Editing a minibinder against a bacterial Gcp-like domain

The surface covered by the binder was a largely helical face of a bacterial Gcp-like domain-containing protein, with hydrophobic side chains in the middle and polar and aromatic ones around the rim. Every structure and binding outcome here was computed, and none was measured.

Target sequence: MDLFLSAQDIQCITFGLVKDQTLFCEKTFDVPPENYLASLHTFLLEQSLSVSDIKRVFVVNGPGSFTASRVSVVIANTIAFTQQIGMVSIENPDRRPMRELMETVLQSKEQTFVVPAYDRPPNIT

Starting binder, 66 residues: PNTEERVWRILDLMVQIVLKYDERGGDDPEDIIEAFKIILEKQREGGPRNLSDLERAARILLDELD

Co-folded model of the target and the binder:
């Protein structure tokens, strides 16, 4: 089971589950960054999953709110380290829904550490 | 057995570290990312599974940010 995290604004976070290359469960929690982790716990409980059931993490690393990006990235890095699994980060400047990001993350190389993408004067369009 | 509970405690500590760092007005987000890199690299040197050491390191860092 792959876990997908997407939070670019301080207003909400979206979690998804990917199995056999298919995004089959997606839920958005309308919470600020200090509640992202509690929302993840709720999301996994609703699916009867533990953190050890996660075999890969996909994370939107920005651009957006610095706090949203840092908290979502630190959650991804910590899960990946404690579970010894890989990650894929993806930038989402156009704020596309998670379903539209699936092809890109499935074709991307896994990383062992991800960093936030910050919205500085852009060199990406 | 309590590995999952420890993982959730570590997650909570790491999130709290980021939140405290942001409250202190850190304009350089590379500093907090570099600190996570250093913590994670130390855990790799101590073997593949040092969750108790990671939890301790995270608690120390969070206390220093208070």
């Amino acid at each position: 089971m792959d876990l997908f995290l997407s939070a670019q604004d301080i207003q909400c976070i979206t979690f998804g589950l990917v199995k056999d290359q298919t995004l089959f469960c997606e839920k958005t929690f309308d919470v600020p960054p200090e509640n992202y982790l509690a929302s993840l716990h709720t999301f996994l409980l609703e699916q009867s999953l533990s953190v050890s059931d996660i075999k890969r993490v996909f994370v939107v690393n920005g651009p957006g709110s610095f706090t949203a990006s840092r908290v979502s990235v630190v959650i991804a890095n910590t899960i990946a380290f404690t579970q010894q699994i890989g990650m894929v980060s993806i930038e989402n400047p156009d704020r596309r829904p998670m379903r539209e990001l699936m092809e890109t993350v499935l074709q991307s190389k896994e990383q062992t550490f991800v960093v936030p993408a910050y919205d500085r004067p852009p060199n990406i369009t | 057995p309590n590995t999952e509970e420890r993982v959730w405690r570590i997650l909570d500590l790491m999130v709290q570290i980021v939140l405290k760092y942001d409250e202190r007005g850190g304009d350089d987000p590379e500093d907090i990312i570099e600190a996570f890199k250093i913590i994670l690299e130390k855990q790799r040197e101590g073997g593949p599974r040092n969750l108790s050491d990671l939890e301790r390191a995270a608690r120390i860092l969070l206390d220093e940010l208070d």

The binder's first helix lay across target Leu37, Val71, Ile75 and Thr78, reaching Val51 at one end and Arg70 at the other. Its second helix covered target Val74, Phe81 and Phe113, while a loop and the third helix met the edge around target Thr82. Each mutant was made from and compared with the template, meaning the best design up to that point.

Mutant 1. Basically, V7I pushed predicted binding nowhere. Binder Val7, in the first helix, rested against target Thr82, and the longer isoleucine also reached target Val51. The site appeared to have room for another methyl group without rewarding it. The template kept valine.

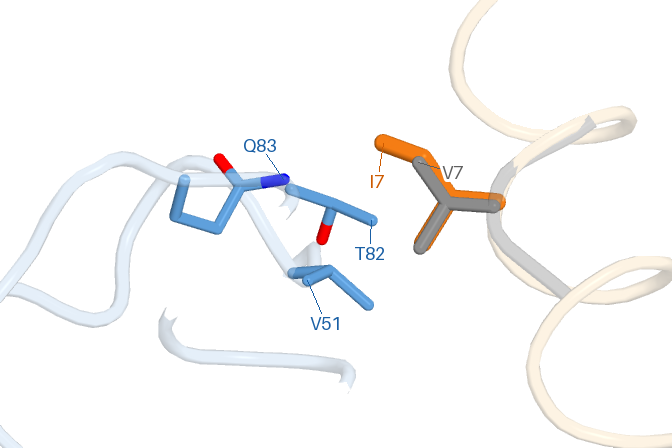
V7I beside target Val51, Thr82 and Gln83, with the old side chain gray, the new one orange and target residues blue. The close-ups each come from a single predicted structure, whose polar contacts are dashed; some don't hold up in repeat predictions, and the text doesn't count them.

Mutant 2. Judged against the template, I10T+R44I conferred diminished predicted binding and was dropped. Binder position 10 only grazed target Thr78 with either side chain. In the second helix, Arg44 had brushed target Phe81 and Thr112, whereas isoleucine brushed just Phe81. Binder Leu19 also lost touch with target Val71. These small changes did not clearly explain the decline or identify the edit responsible.

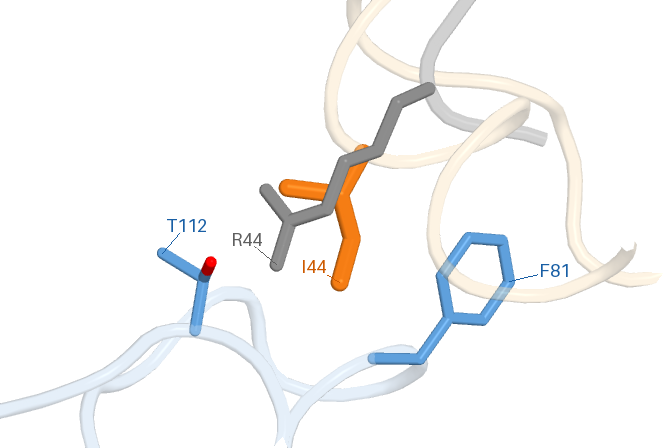
R44I near target Phe81 and Thr112, with the old binder superimposed on the new pose.

Mutant 3. W8Y left the binder, in the model, about as potent as the template. Binder Trp8, in the first helix, spread over target Leu37, Leu40, His41 and Leu44. Tyrosine kept Leu37 and His41, gave up the other leucines and picked up target Val51. A smaller aromatic ring seemed to cover this greasy patch adequately, but Trp8 stayed.

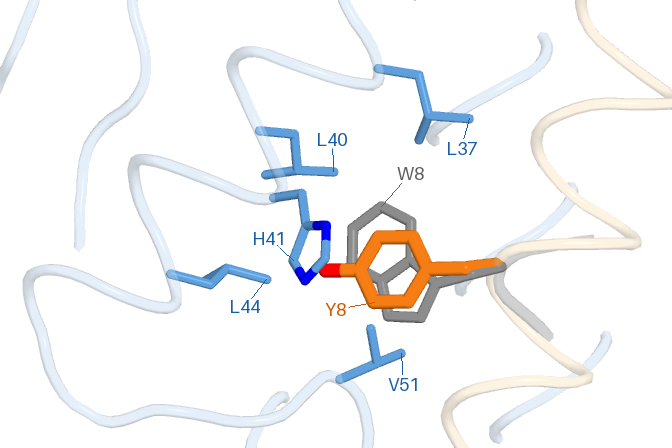
W8Y among target Leu37, Leu40, His41, Leu44 and Val51.

Mutant 4. The thing to know about T3R+K37R was that it strengthened the predicted interaction. Binder Thr3, near the start of the first helix, had made no lasting contact, while arginine reached far enough to hydrogen-bond to the backbone of target Thr82. At binder position 37, in the second helix, arginine lay against target Phe113 as lysine had. The new hydrogen bond was a plausible source of the gain, although neither edit was tested alone. This mutant became the template.

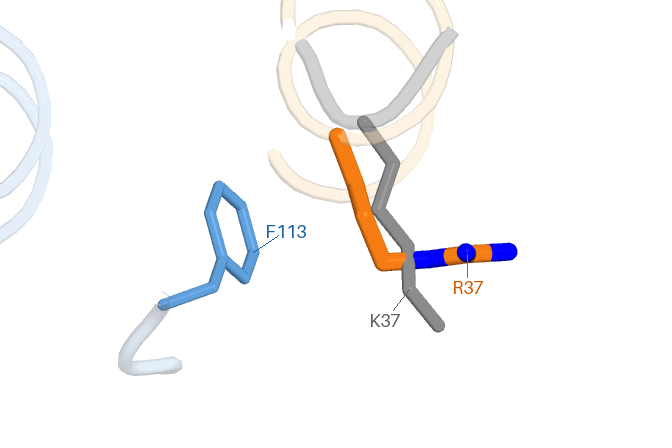
K37R next to target Phe113.

Mutant 5. L11Q+F36L moved computed binding neither up nor down, and was not kept. Binder Leu11 sat mid-interface against target Leu37, Ile75, Thr78 and Ile79. Glutamine lost Ile79 but hydrogen-bonded to the backbone of Ile75, which may have offset the cost of placing an amide in nonpolar surroundings. At binder position 36, leucine maintained the contact that phenylalanine had made with target Val74.

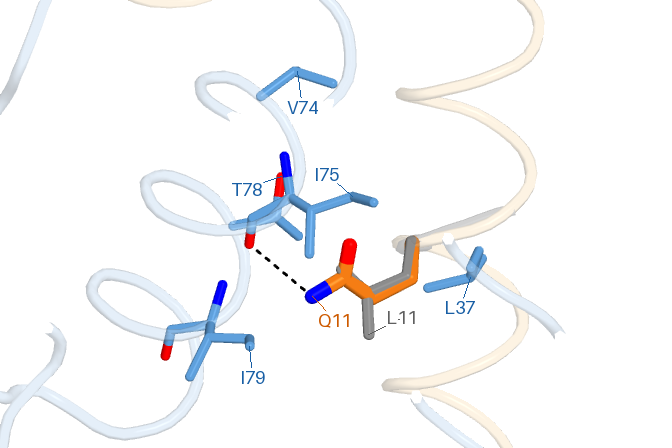
L11Q with target Leu37, Val74, Ile75, Thr78 and Ile79.

Mutant 6. Judged against the template, V15T+L40F conferred no change in predicted binding. Threonine, similar in shape to valine, preserved the contacts of binder position 15 with target Leu37, Val71 and Ile75. Phenylalanine at binder position 40, in the second helix, retained target Phe81 and Phe113 and added Asn77. Either both edits were neutral, or a hydroxyl in a hydrophobic spot cancelled a benefit from the ring. The template was unchanged.

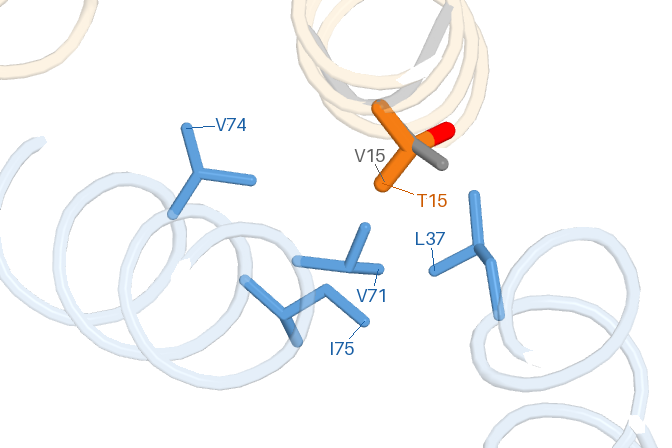
V15T facing target Leu37, Val71, Val74 and Ile75.

Mutant 7. R3S+R37Q rendered the binder less potent in the prediction and was discarded. Serine at binder position 3 lacked arginine's hydrogen bond to the target Thr82 backbone, and Gln37 only skimmed target Phe113. Binder Arg44 and Arg49 also lost interactions with target Phe81, and new contacts from binder Ile32 and Phe36 evidently did not compensate. This suggested that a long, basic side chain mattered at one or both edited sites.

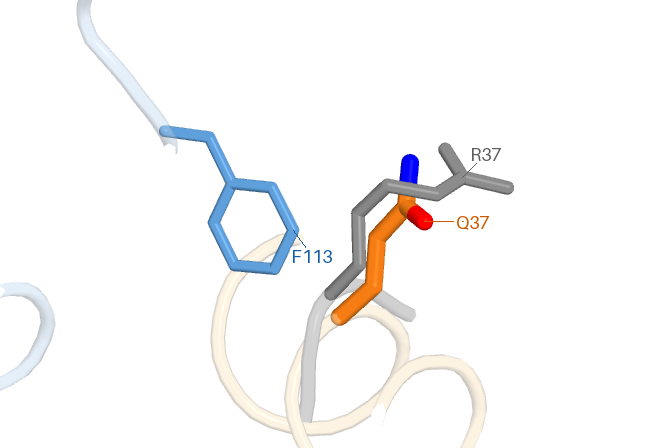
R37Q alongside target Phe113.

Mutant 8. The point about W8Y+I32Y was that it left the modelled interaction about where it was. Binder Tyr8 again traded target Leu40 and Leu44 for Val51. Binder Ile32, in the second helix, had been in faint contact with target Arg70, and tyrosine found no consistent partner, so this position seemed to contribute little. Neither edit was carried forward.

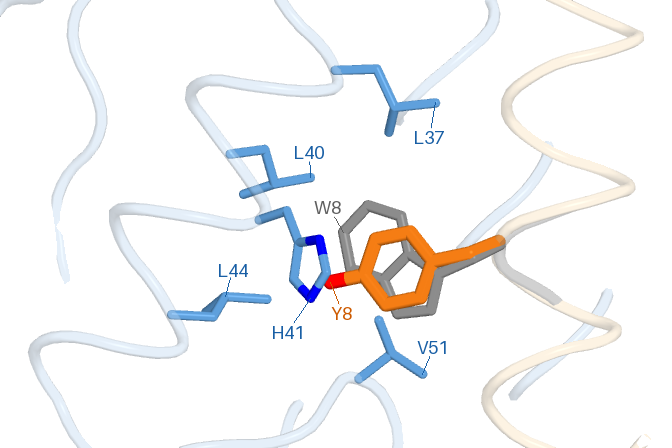
W8Y surrounded by target Leu37, Leu40, His41, Leu44 and Val51.

Mutant 9. Basically, D12Y+V18W pushed predicted binding downward. Binder position 12 remained at the fringe of target Leu37. Binder Val18, late in the first helix, had fitted against target Arg70, Val71 and Val74. Tryptophan lost Val74, as did binder Phe36, which now met target Asn77 and Phe113. The bulky indole may have crowded a site sized for valine, though the tyrosine could have shared the blame. Both were dropped.

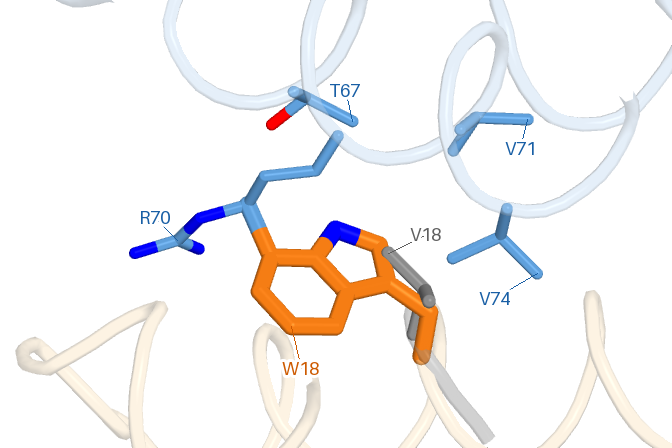
V18W near target Thr67, Arg70, Val71 and Val74.

Mutant 10. Against the template, Y21A+E30D+L40F+R49I conferred improved predicted binding. Alanine removed the marginal contact of binder Tyr21 with target Arg70. In the second helix, binder Asp30 hydrogen-bonded to target Tyr118, where glutamate had found no regular partner, and binder Phe40 again added target Asn77. In the loop, binder Ile49 stayed against target Phe81 and Gln84 but lacked arginine's hydrogen bond to the Phe81 backbone. Binder Arg3 also gained a hydrogen bond to target Gln83.

Better nonpolar packing around target Phe81 and the new polar links could each have helped. No edit could be credited alone, and L40F had brought no net gain in mutant 6. All four entered the template.

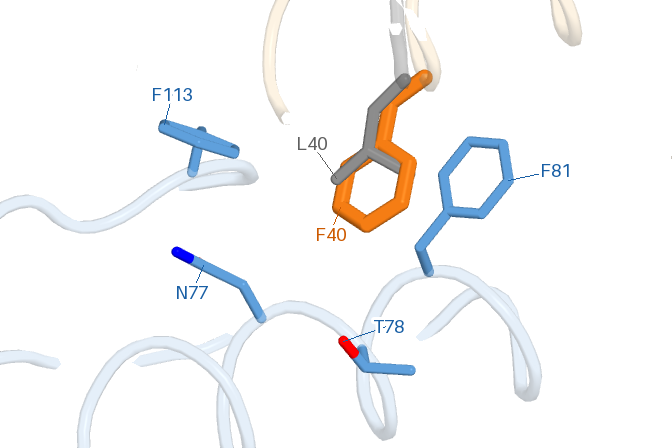
L40F amid target Asn77, Thr78, Phe81 and Phe113.

Mutant 11. E4W+I33M made for a binder expected to be less potent than the template. Binder Glu4 had rested on target Ser50 and Val51 and hydrogen-bonded to the Val51 backbone, while tryptophan merely brushed that area. Methionine at binder position 33 kept target Phe113 and Pro116 but lost isoleucine's contact with Arg70. The link from binder Arg3 to target Gln83 also disappeared. Looser contact at either end of the interface could have explained the result, and the mutant was set aside.

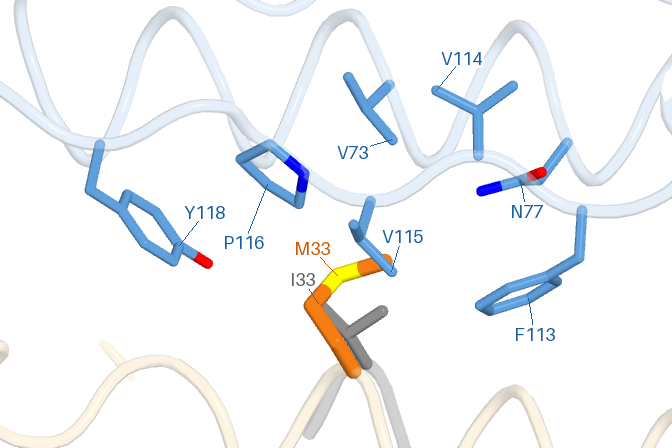
I33M with target Val73, Asn77, Phe113, Val114, Val115, Pro116 and Tyr118.

Mutant 12. The thing to know about W8F+M14R was that it left the predicted interaction essentially alone. Like tyrosine, phenylalanine at binder position 8 held target Leu37, His41 and Val51 while losing Leu40 and Leu44. Arginine kept binder Met14's contact with target Thr78 and added a hydrogen bond to it. The pair brought no net benefit and was not adopted.

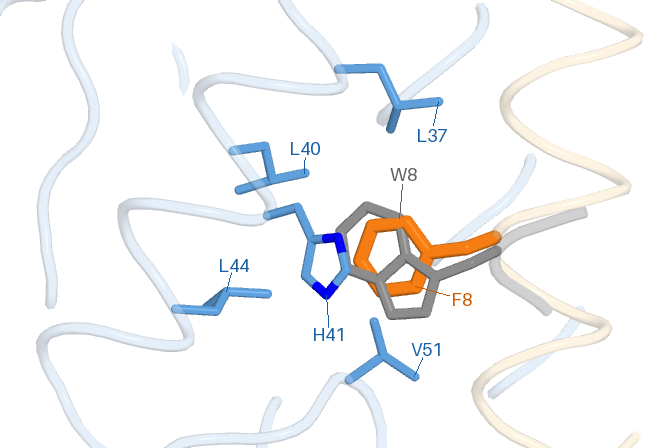
W8F against target Leu37, Leu40, His41, Leu44 and Val51.

Mutant 13. R3G+E4Y+F36P+R37L pushed computed binding sharply downward and was rejected. Binder Gly3 and Tyr4 both lost their hold on the target, removing the hydrogen bonds to its Thr82, Gln83 and Val51. Binder Pro36 kept target Val74 but lost Phe113, which binder Leu37 still touched. Glycine is a poor helix former and proline interrupts a helix's backbone hydrogen bonds, so damage to the fold may have compounded the lost contacts.

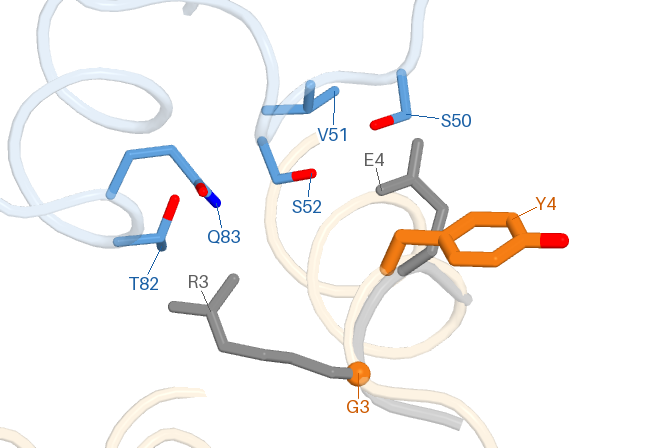
E4Y and R3G near target Ser50, Val51, Ser52, Thr82 and Gln83.

Mutant 14. Judged against the template, E4V conferred no real change in predicted binding. Valine only grazed target Ser50 and Val51 and lacked the hydrogen bond made by binder Glu4. That bond therefore seemed dispensable, and its loss alone was unlikely to explain mutants 11 and 13. Ring bulk at this position or the accompanying edits were likelier causes. Glu4 stayed.

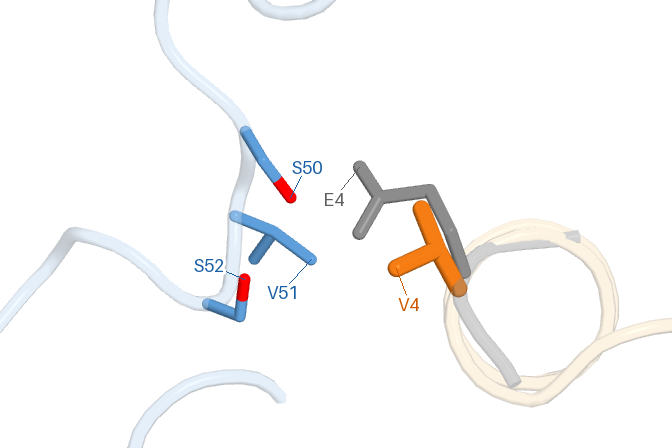
E4V beside target Ser50, Val51 and Ser52.

Mutant 15. L51M rendered the binder less potent in the model. At binder position 51, in the third helix, both leucine and methionine touched target Thr82, but binder Arg3 lost its hydrogen bond to target Gln83. Branched leucine may have braced this corner better than flexible methionine, although the contacts at the edited site showed no difference. Leucine was retained.

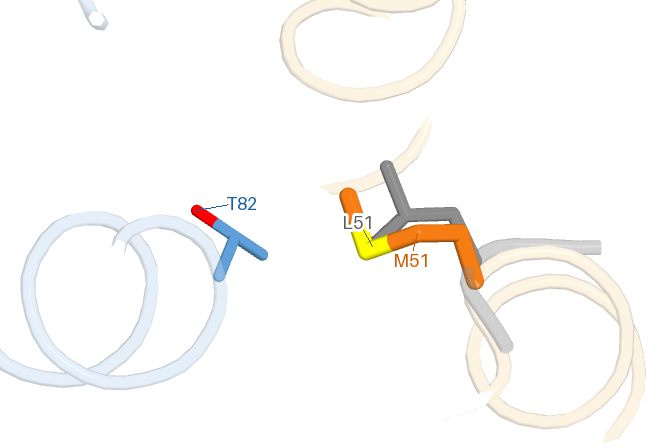
L51M next to target Thr82.

Mutant 16. The main point about W8Y+L11V+I33M+L51P was that it greatly weakened the predicted interaction. Binder Tyr8 lost target Leu40 and Leu44, binder Val11 lost target Ile79, and binder Met33 lost target Arg70. Binder Pro51 no longer held target Thr82, and the hydrogen bonds from binder Arg3 to the target vanished. Since W8Y had been tolerated and position 51 had proved sensitive, proline was a leading suspect, though the other edits could have added to the damage. The template stood.

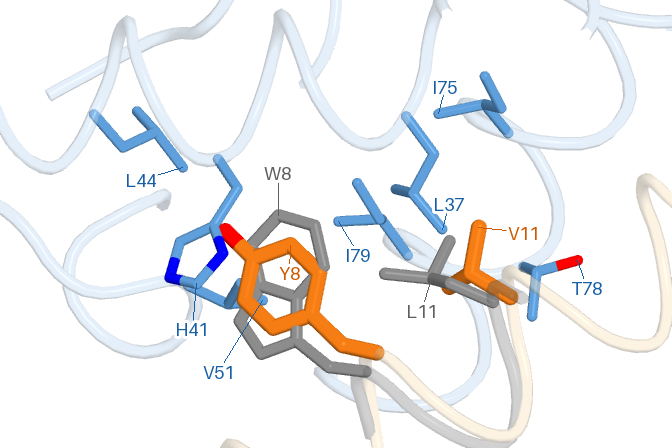
W8Y and L11V with target Leu37, His41, Leu44, Val51, Ile75, Thr78 and Ile79.

Mutant 17. Basically, M14T+D22Q+P29D+L51A drove predicted binding far down. Binder Thr14 hydrogen-bonded to target Thr78, where methionine had made nonpolar contact. Binder Gln22 kept aspartate's hydrogen bond to target Thr67 but replaced its salt bridge to Arg70 with a hydrogen bond. Binder Asp29 formed its own salt bridge to Arg70, which proline had hardly reached. Binder Ala51 fell short of target Thr82, and the bond from binder Arg3 to target Gln83 was lost again. The new polar contacts apparently could not cover the losses, and none of the edits was kept.

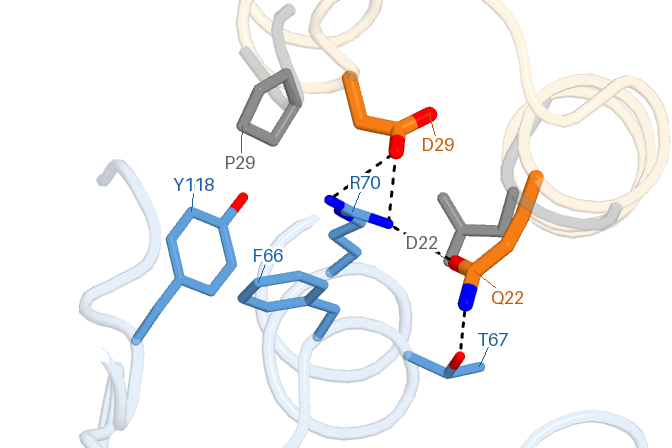
D22Q and P29D around target Phe66, Thr67, Arg70 and Tyr118.

Mutant 18. Compared with the template, L11V conferred about the same predicted binding. The shorter side chain lost target Ile79 but kept Leu37, Ile75 and Thr78, while binder Asp12 and Asp22 picked up contacts. As in mutant 5, reaching Ile79 appeared optional, which also argued against L11V alone causing the drop in mutant 16. Leu11 remained.

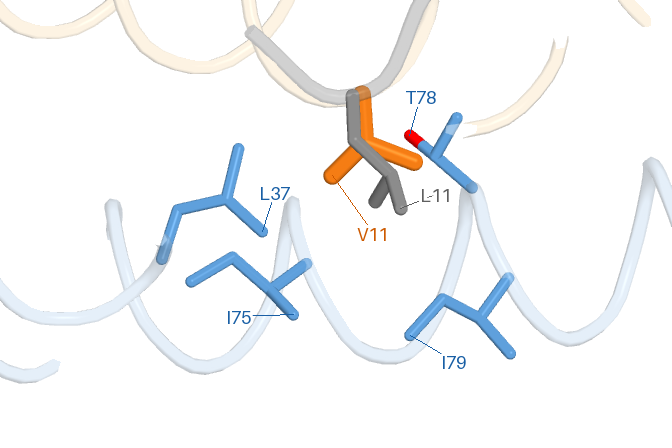
L11V facing target Leu37, Ile75, Thr78 and Ile79.

Mutant 19. P29A rendered the binder more potent in the prediction. Binder Pro29, near the start of the second helix, had only skirted target Arg70 and Tyr118, whereas alanine settled against Arg70. Binder Asp22 gained close contact with target Thr67 and binder Phe40 with target Thr78, while binder Met14 lost Thr78 and binder Val18 lost Arg70. Removing the rigid ring may have let the helix seat better. This mutant became the template.

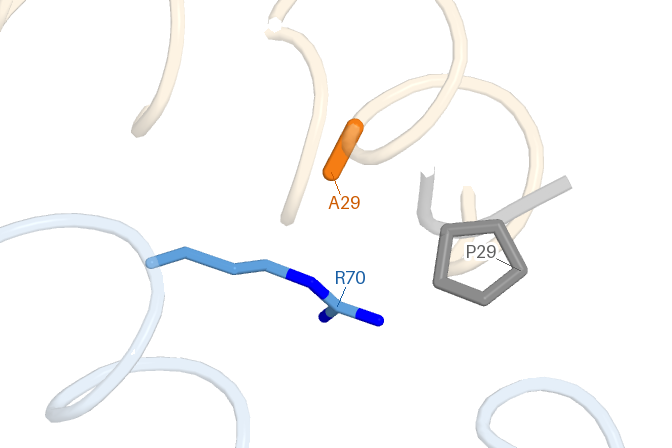
P29A at target Arg70, with the old binder superimposed on the new pose.

Mutant 19 was the best design overall, carrying T3R+Y21A+P29A+E30D+K37R+L40F+R49I. Its predicted binding was far better than that of the starting binder, and its interface was modelled with confidence.

Final binder: PNREERVWRILDLMVQIVLKADERGGDDADDIIEAFRIIFEKQREGGPINLSDLERAARILLDELD

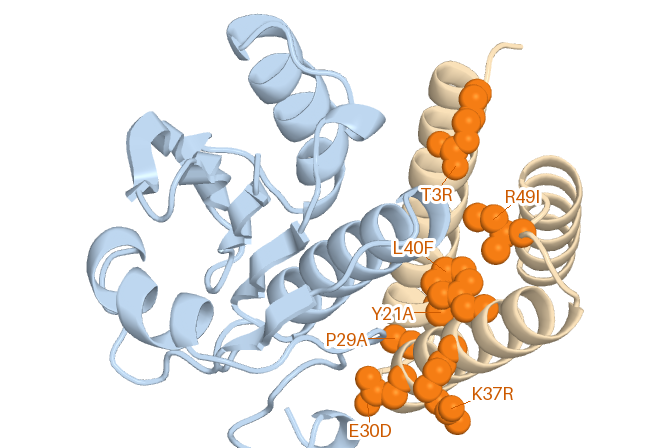
The whole final complex, with the target pale blue, the binder pale orange and side chains that differ from the start as orange spheres.

The predictions favored a hydrophobic center on this target. That meant an aromatic ring at binder position 8 over target Leu37 and His41, and modest side chains at binder 11, 15 and 18 over target Ile75, Val71 and Val74. Binder Ile33, Phe36, Phe40 and Ile49 covered the region around target Phe113 and Phe81. Positions 7, 8 and 11 accepted conservative swaps without gain, whereas position 51 did best with leucine against target Thr82.

At the rim, the favored design had arginine at binder 3 reaching target Thr82 and Gln83, and arginine at binder 37 against target Phe113. Binder Asp22 and Asp30 formed salt bridges with target Arg70, with a small alanine at binder 29 beside it. The predictions argued against replacing Leu51 and, less directly because the edits came in groups, against shortening both arginines, large rings at binder 4 or 18, methionine at 33, and proline or glycine within the contacting helices.